The binder covered a short strand near the start of a leucine-rich repeat protein from an unclassified Butyrivibrio, along with the long loop that follows it. All structures and binding effects described here came from computer prediction, not from experiments.

Target sequence: MLKATYSYVLVPSTVTTMGDDVFQNCKNVTSARVETNFTALPEGLFWGCSNLQTVRIPSVSEIEAFALYQCSNLTTIQYGGNQTQWDAVVINSYNDNLRTKNIVYNAP

Starting minibinder: MEYSEEEARAVFERLAAAGGTIELVRPRPEDEDDPYVDAVYRAPDGSDVHRLRILYSSAAPPTLEFDEDDAELLAIVEQ

Co-folded model of the target and the binder:
Amino acid sequence: MLKATYSYVLVPSTVTTMGDDVFQNCKNVTSARVETNFTALPEGLFWGCSNLQTVRIPSVSEIEAFALYQCSNLTTIQYGGNQTQWDAVVINSYNDNLRTKNIVYNAP
Amino acid sequence: MEYSEEEARAVFERLAAAGGTIELVRPRPEDEDDPYVDAVYRAPDGSDVHRLRILYSSAAPPTLEFDEDDAELLAIVEQ
């Protein structure tokens, strides 16, 4: 059953690069899945996705500035790596309170 | 065209299987109200650049837009 008021984002592993602010202000998105092999979550990726509740990200070692800025409804981060990797992630500016979210480790 | 997660994945897999690269970019200034995302496909020989636009609308699954006169891209997308 489709719910007409919501959409999702899929970034499959076949995407080789991403520019800045790709999904900025996608306010209709409630969940997103990023499967890329990037070592960093790109700058501004979900900036202003105010209805985003759950995001799955790969086992990045860095979250660049603004990547999850103003995601005011975000509750859950599904992280592709283990807790040791997550604890070592460099979280750059304008990504407040990510460590207080519900973190699901070793996400598929 | 409307895309399920599986259909969107299949399109990107077909683009990658053609041997090129796929870059996601935001094609408009930051102050645009309707978000569009371009998938820019570059052929491996460097001769062709093809653009698909993915509209993330509030009411429906994402839609894919591209130049219908781009026969090479169309052949890849509509296998």

At the outset, binder I22 and L24 paired their backbones with target T16, T17 and G19, while the binder's first helix lay across target Y8, L10 and P12.

The first mutant was E32D/P62I. Binder E32, in a loop, had no lasting contact, and P62, in the fifth strand, grazed target Y8. Relative to the start, the pair was predicted to favor complex formation, and both edits were kept. D32 stayed out of contact, I62 brushed target L10, and binder Y56 now packed on L10 too. Better burial of that leucine may have outweighed contacts lost by binder E5 and S58.

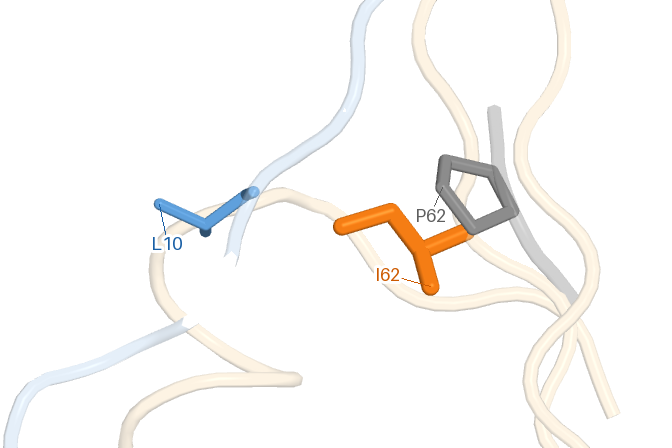
P62I near target L10, with the old binder laid onto the new pose, the old side chain gray, the new one orange and target residues blue. Each close-up shows one of several predicted models, with close polar atoms joined by dashes; only those that persist from model to model count as bonds in the text.

E13I/E23L replaced a helix glutamate that skimmed target T14 and a second-strand glutamate resting on target T17. With these swapped in, the binder ended up far weaker in the prediction. No reliable pose emerged, so the contacts offered no explanation.

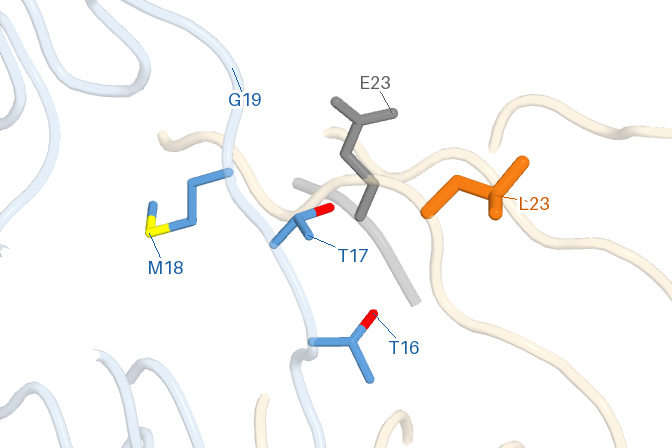
E23L, laid onto the earlier design's pose, beside target T16 to G19.

In F12G/R26I, the binder's helix residue F12 had covered target P12 and V15, while loop residue R26 had touched target D21, V22 and Q24, hydrogen-bonding to the Q24 backbone. The modelled association deteriorated sharply. G12 only grazed T14, and I26 packed on D21 alone. Glycine removes hydrophobic cover and loosens helices, and isoleucine lacks arginine's polar reach, so either could have been responsible.

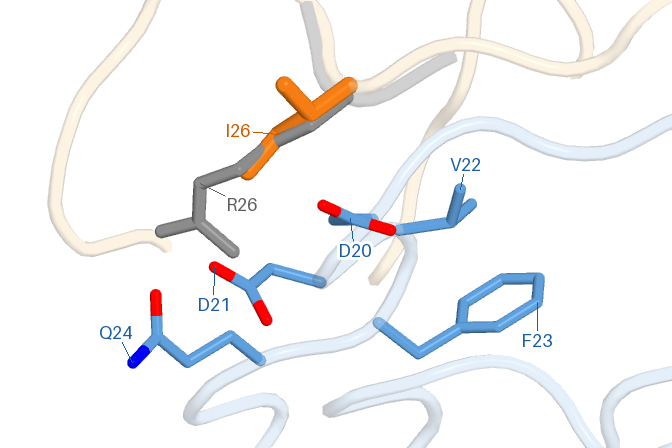
R26I beside target D20 to Q24.

F12L/Y56K changed the same phenylalanine along with Y56, a fourth-strand tyrosine that lay on target V9, L10 and F23 and hydrogen-bonded to the L10 backbone. Relative to the best design so far, this made a much poorer predicted binder. It had no dependable pose, perhaps because a smaller side chain and a charged one replaced rings on hydrophobic patches.

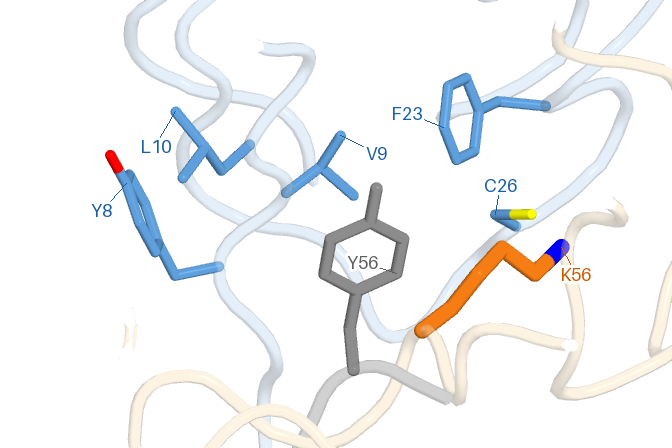
Y56K, laid onto the earlier design's pose, with target Y8, V9, L10, F23 and C26.

R26W/S57I altered the arginine on target D21, V22 and Q24, and a serine that brushed target Y6 and S7. This variant probably bound worse, by the model's estimate. W26 kept the packing but not the hydrogen bond, I57 made no stable contact, and binder Y56 let go of L10. Those losses may have mattered more than the added hydrophobic surface.

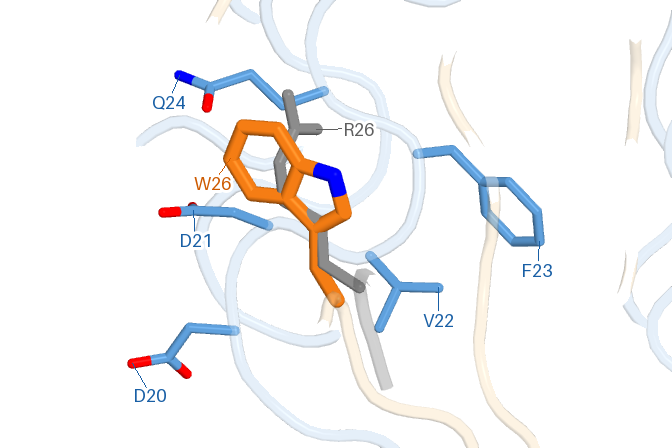
R26W alongside target D20 to Q24.

V25N/S58D changed two lightly engaged binder strand residues, V25 near target V22 and S58 near target T5, Y6 and S7. The pair was computed to disfavor complex formation. D58 hydrogen-bonded to S7 and N25 grazed G19 and V22, but the binder shifted. The new bonds may have come at the expense of the overall fit.

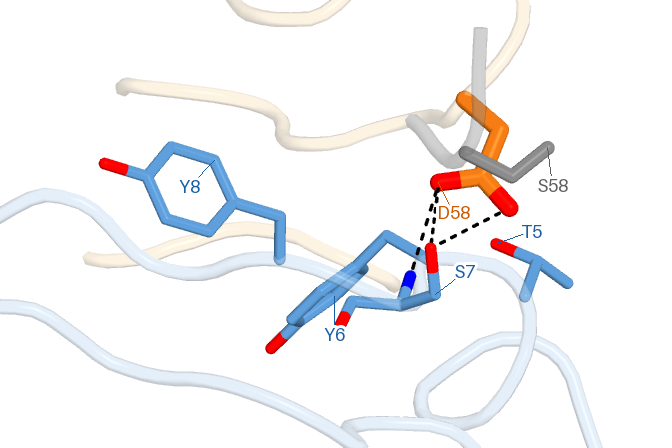
S58D with target T5 to Y8.

E23P stood alone, replacing the binder glutamate that rested on target T17. The swap left a far weaker predicted binder, with no trustworthy pose. Proline lacks an amide hydrogen and restricts the backbone, so it plausibly distorted the strand between I22 and L24, which paired with the target.

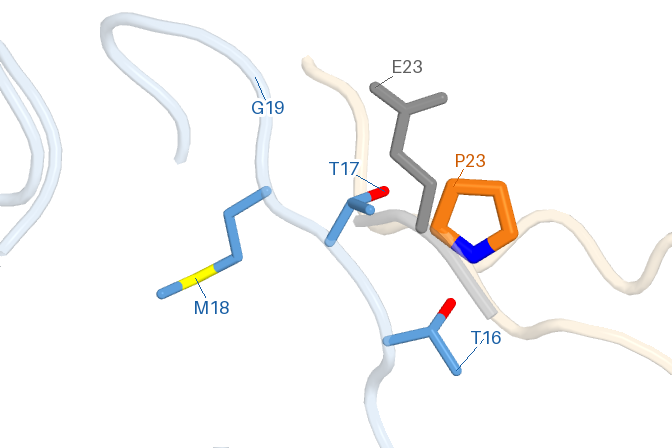
E23P next to target T16 to G19.

P27A/P35A removed two binder loop prolines. P27 had no regular partner, whereas P35 sat against target S7, C26 and V29. The predicted association improved, and both edits were carried forward. A27 remained free, A35 packed only on C26, and binder R26 lost its hydrogen bond to Q24. These contacts did not explain the gain, though a less constrained loop may have settled more easily.

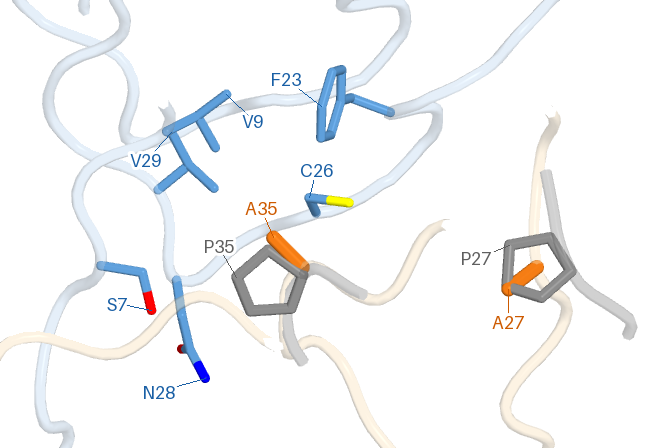
P35A and P27A, with target S7, V9, F23, C26, N28 and V29.

A35L then enlarged the new alanine on target C26. Relative to the best design so far, it made a poorer binder in the model. L35 reached F23 as well, and binder A27 gained contacts with V22 and F23. However, binder D34 lost its hydrogen bond to N28, V37 left V22, and Y56 lost its bond to S7. The extra bulk apparently displaced its neighbors.

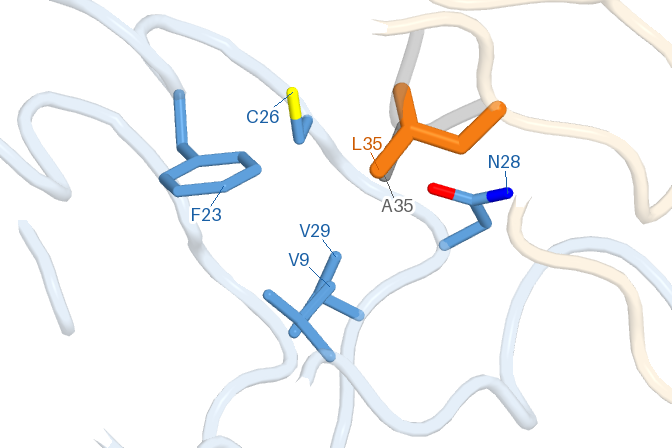
A35L among target V9, F23, C26, N28 and V29.

A16L/L24I changed a helix alanine on target T14 and the strand leucine nestled against target V11, V15 and M18. The variant was predicted to bind far worse. L16 still touched T14, and I24 kept the backbone pairing but traded V11 for V22, while binder A35 and V37 lost packing. Isoleucine branches closer to the backbone and may have fitted badly, though crowding by L16 was also possible.

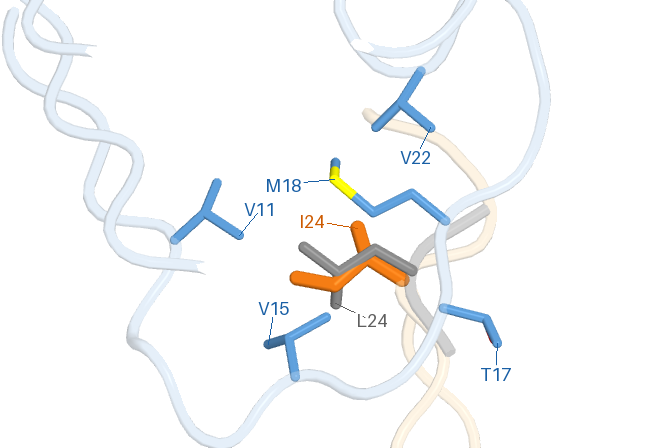
L24I with target V11, V15, T17, M18 and V22.

In V37L/Y56Q, the binder's third-strand V37 had packed on target V22 and F23, and Y56 had spanned S7, V9, L10 and F23. These edits seemed, in the prediction, to disfavor complex formation. The pose moved, L37 retained only F23, and Q56 lay on Y6 instead. Glutamine was probably a poor substitute for a ring on this hydrophobic patch.

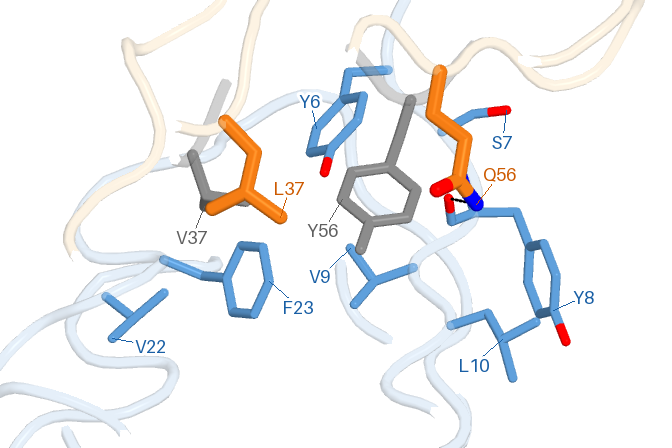
Y56Q and V37L, with target Y6 to L10, V22 and F23.

D33Y/V37Y replaced the same valine and a loop aspartate that packed on target K27 and paired with its backbone. With both tyrosines swapped in, the computed binding was much weaker. Y37 still touched V22 and F23, while Y33 stayed on K27 but exchanged the backbone pairing for a bond to N28. Binder L24 left V15, and D34 lost N28. The large rings may have pushed the interface out of alignment.

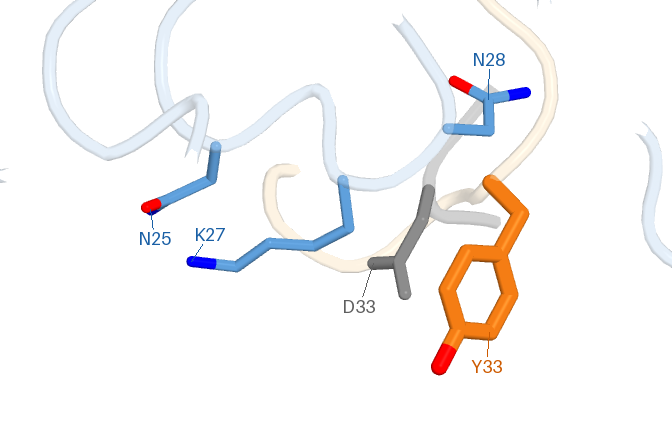
D33Y near target N25, K27 and N28.

P61E changed a fifth-strand binder proline with no persistent target contact. The modelled association improved, and the edit was kept. E61 did not engage the target either, and binder R26 stopped packing on V22. Any benefit was presumably indirect, perhaps a more regular strand beside I62.

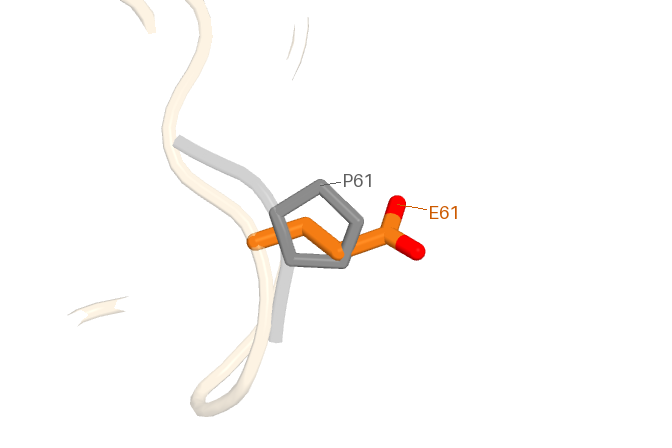
P61E, with no target residue close enough to be drawn.

S58T added a methyl group to the binder serine that grazed target Y6. It made a roughly equivalent predicted binder and was not retained. T58 packed on T5 and binder R26 bonded to Q24, but binder E5 came near target E35. Small gains and charge repulsion may have cancelled.

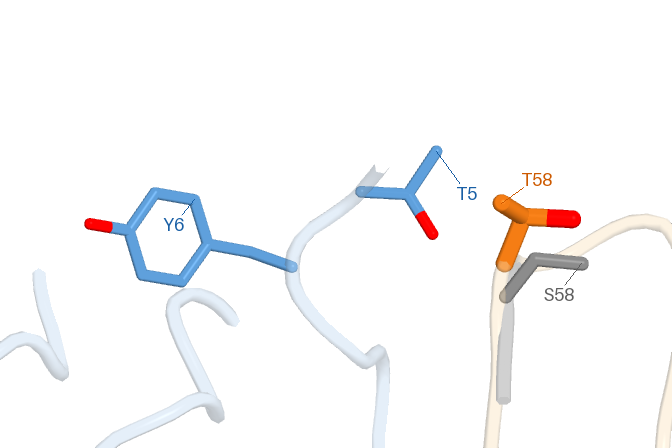
S58T beside target T5 and Y6.

R9V/Y56V shortened two binder side chains. Helix residue R9 had packed on target L10 and formed a salt bridge with E35, despite lying near R33, while Y56 had stretched from S7 to L10 and onto F23. This variant was expected to bind worse. V9 merely brushed L10, V56 lost contact, and the binder shifted, releasing K27 and N28. Valine was likely too short at one or both sites.

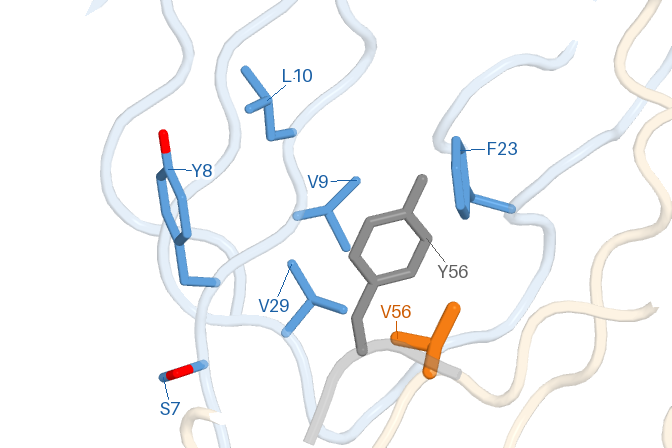
Y56V with target S7 to L10, F23 and V29.

R9E/R26G reversed the binder charge facing target E35 and removed an arginine that by then only skimmed target D20, D21, V22 and Q24. The pair was predicted to strongly disfavor complex formation. E9 still packed on L10 but now faced a like charge, G26 only grazed V22, and binder F12 and D34 lost their holds on V15 and N28. Repulsion and a floppier loop could both have contributed.

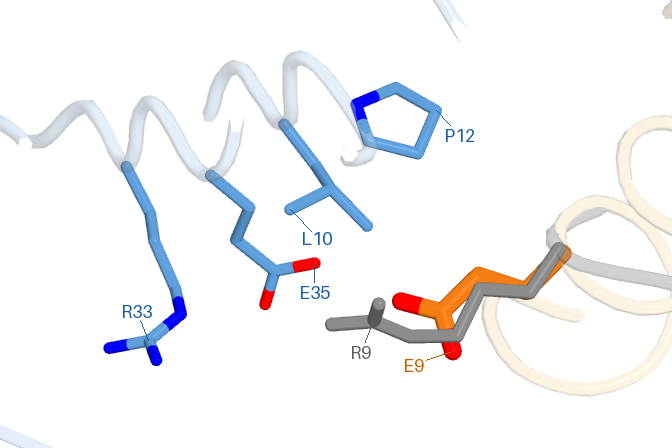
R9E with target L10, P12, R33 and E35.

The best design overall carried P27A/E32D/P35A/P61E/P62I. It was predicted to bind far better than the start, with a confidently modelled interface.

Final sequence: MEYSEEEARAVFERLAAAGGTIELVRARPEDDDDAYVDAVYRAPDGSDVHRLRILYSSAAEITLEFDEDDAELLAIVEQ

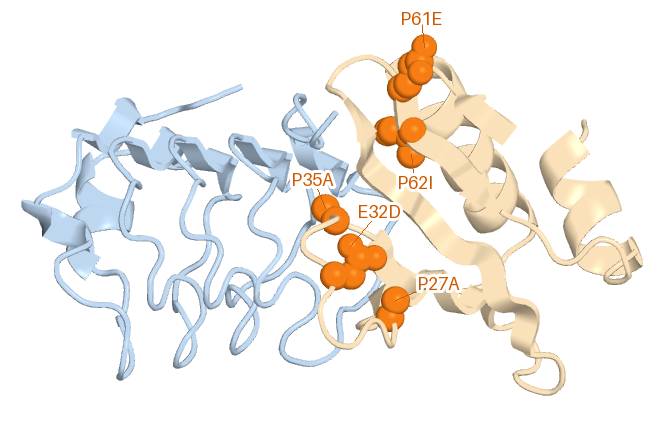
The whole final complex, with the target pale blue, the binder pale orange and side chains that differ from the start as orange spheres.

For this target, the predictions favored an undistorted binder strand, with I22 and L24 pairing against target T16, T17 and G19, flanked by well-fitted hydrophobic side chains. These were binder L24 on V11, V15 and M18, F12 on P12 and V15, V37 on V22 and F23, Y56 on V9, L10 and F23, and I62 on L10. Polar support came from binder R9 opposite target E35, and from D33 and D34 near K27, N28 and K3. Most of these preferences were inferred from paired edits, as was the value of keeping R26.

Single edits argued for a small residue at binder position 35, glutamate over proline at 61, and no proline at 23. The predictions also discouraged losing the rings at 12 and 56, enlarging 37, or placing an acid opposite target E35. Every mutant that improved predicted binding replaced a proline, whereas extra local contacts often accompanied a poorer overall fit.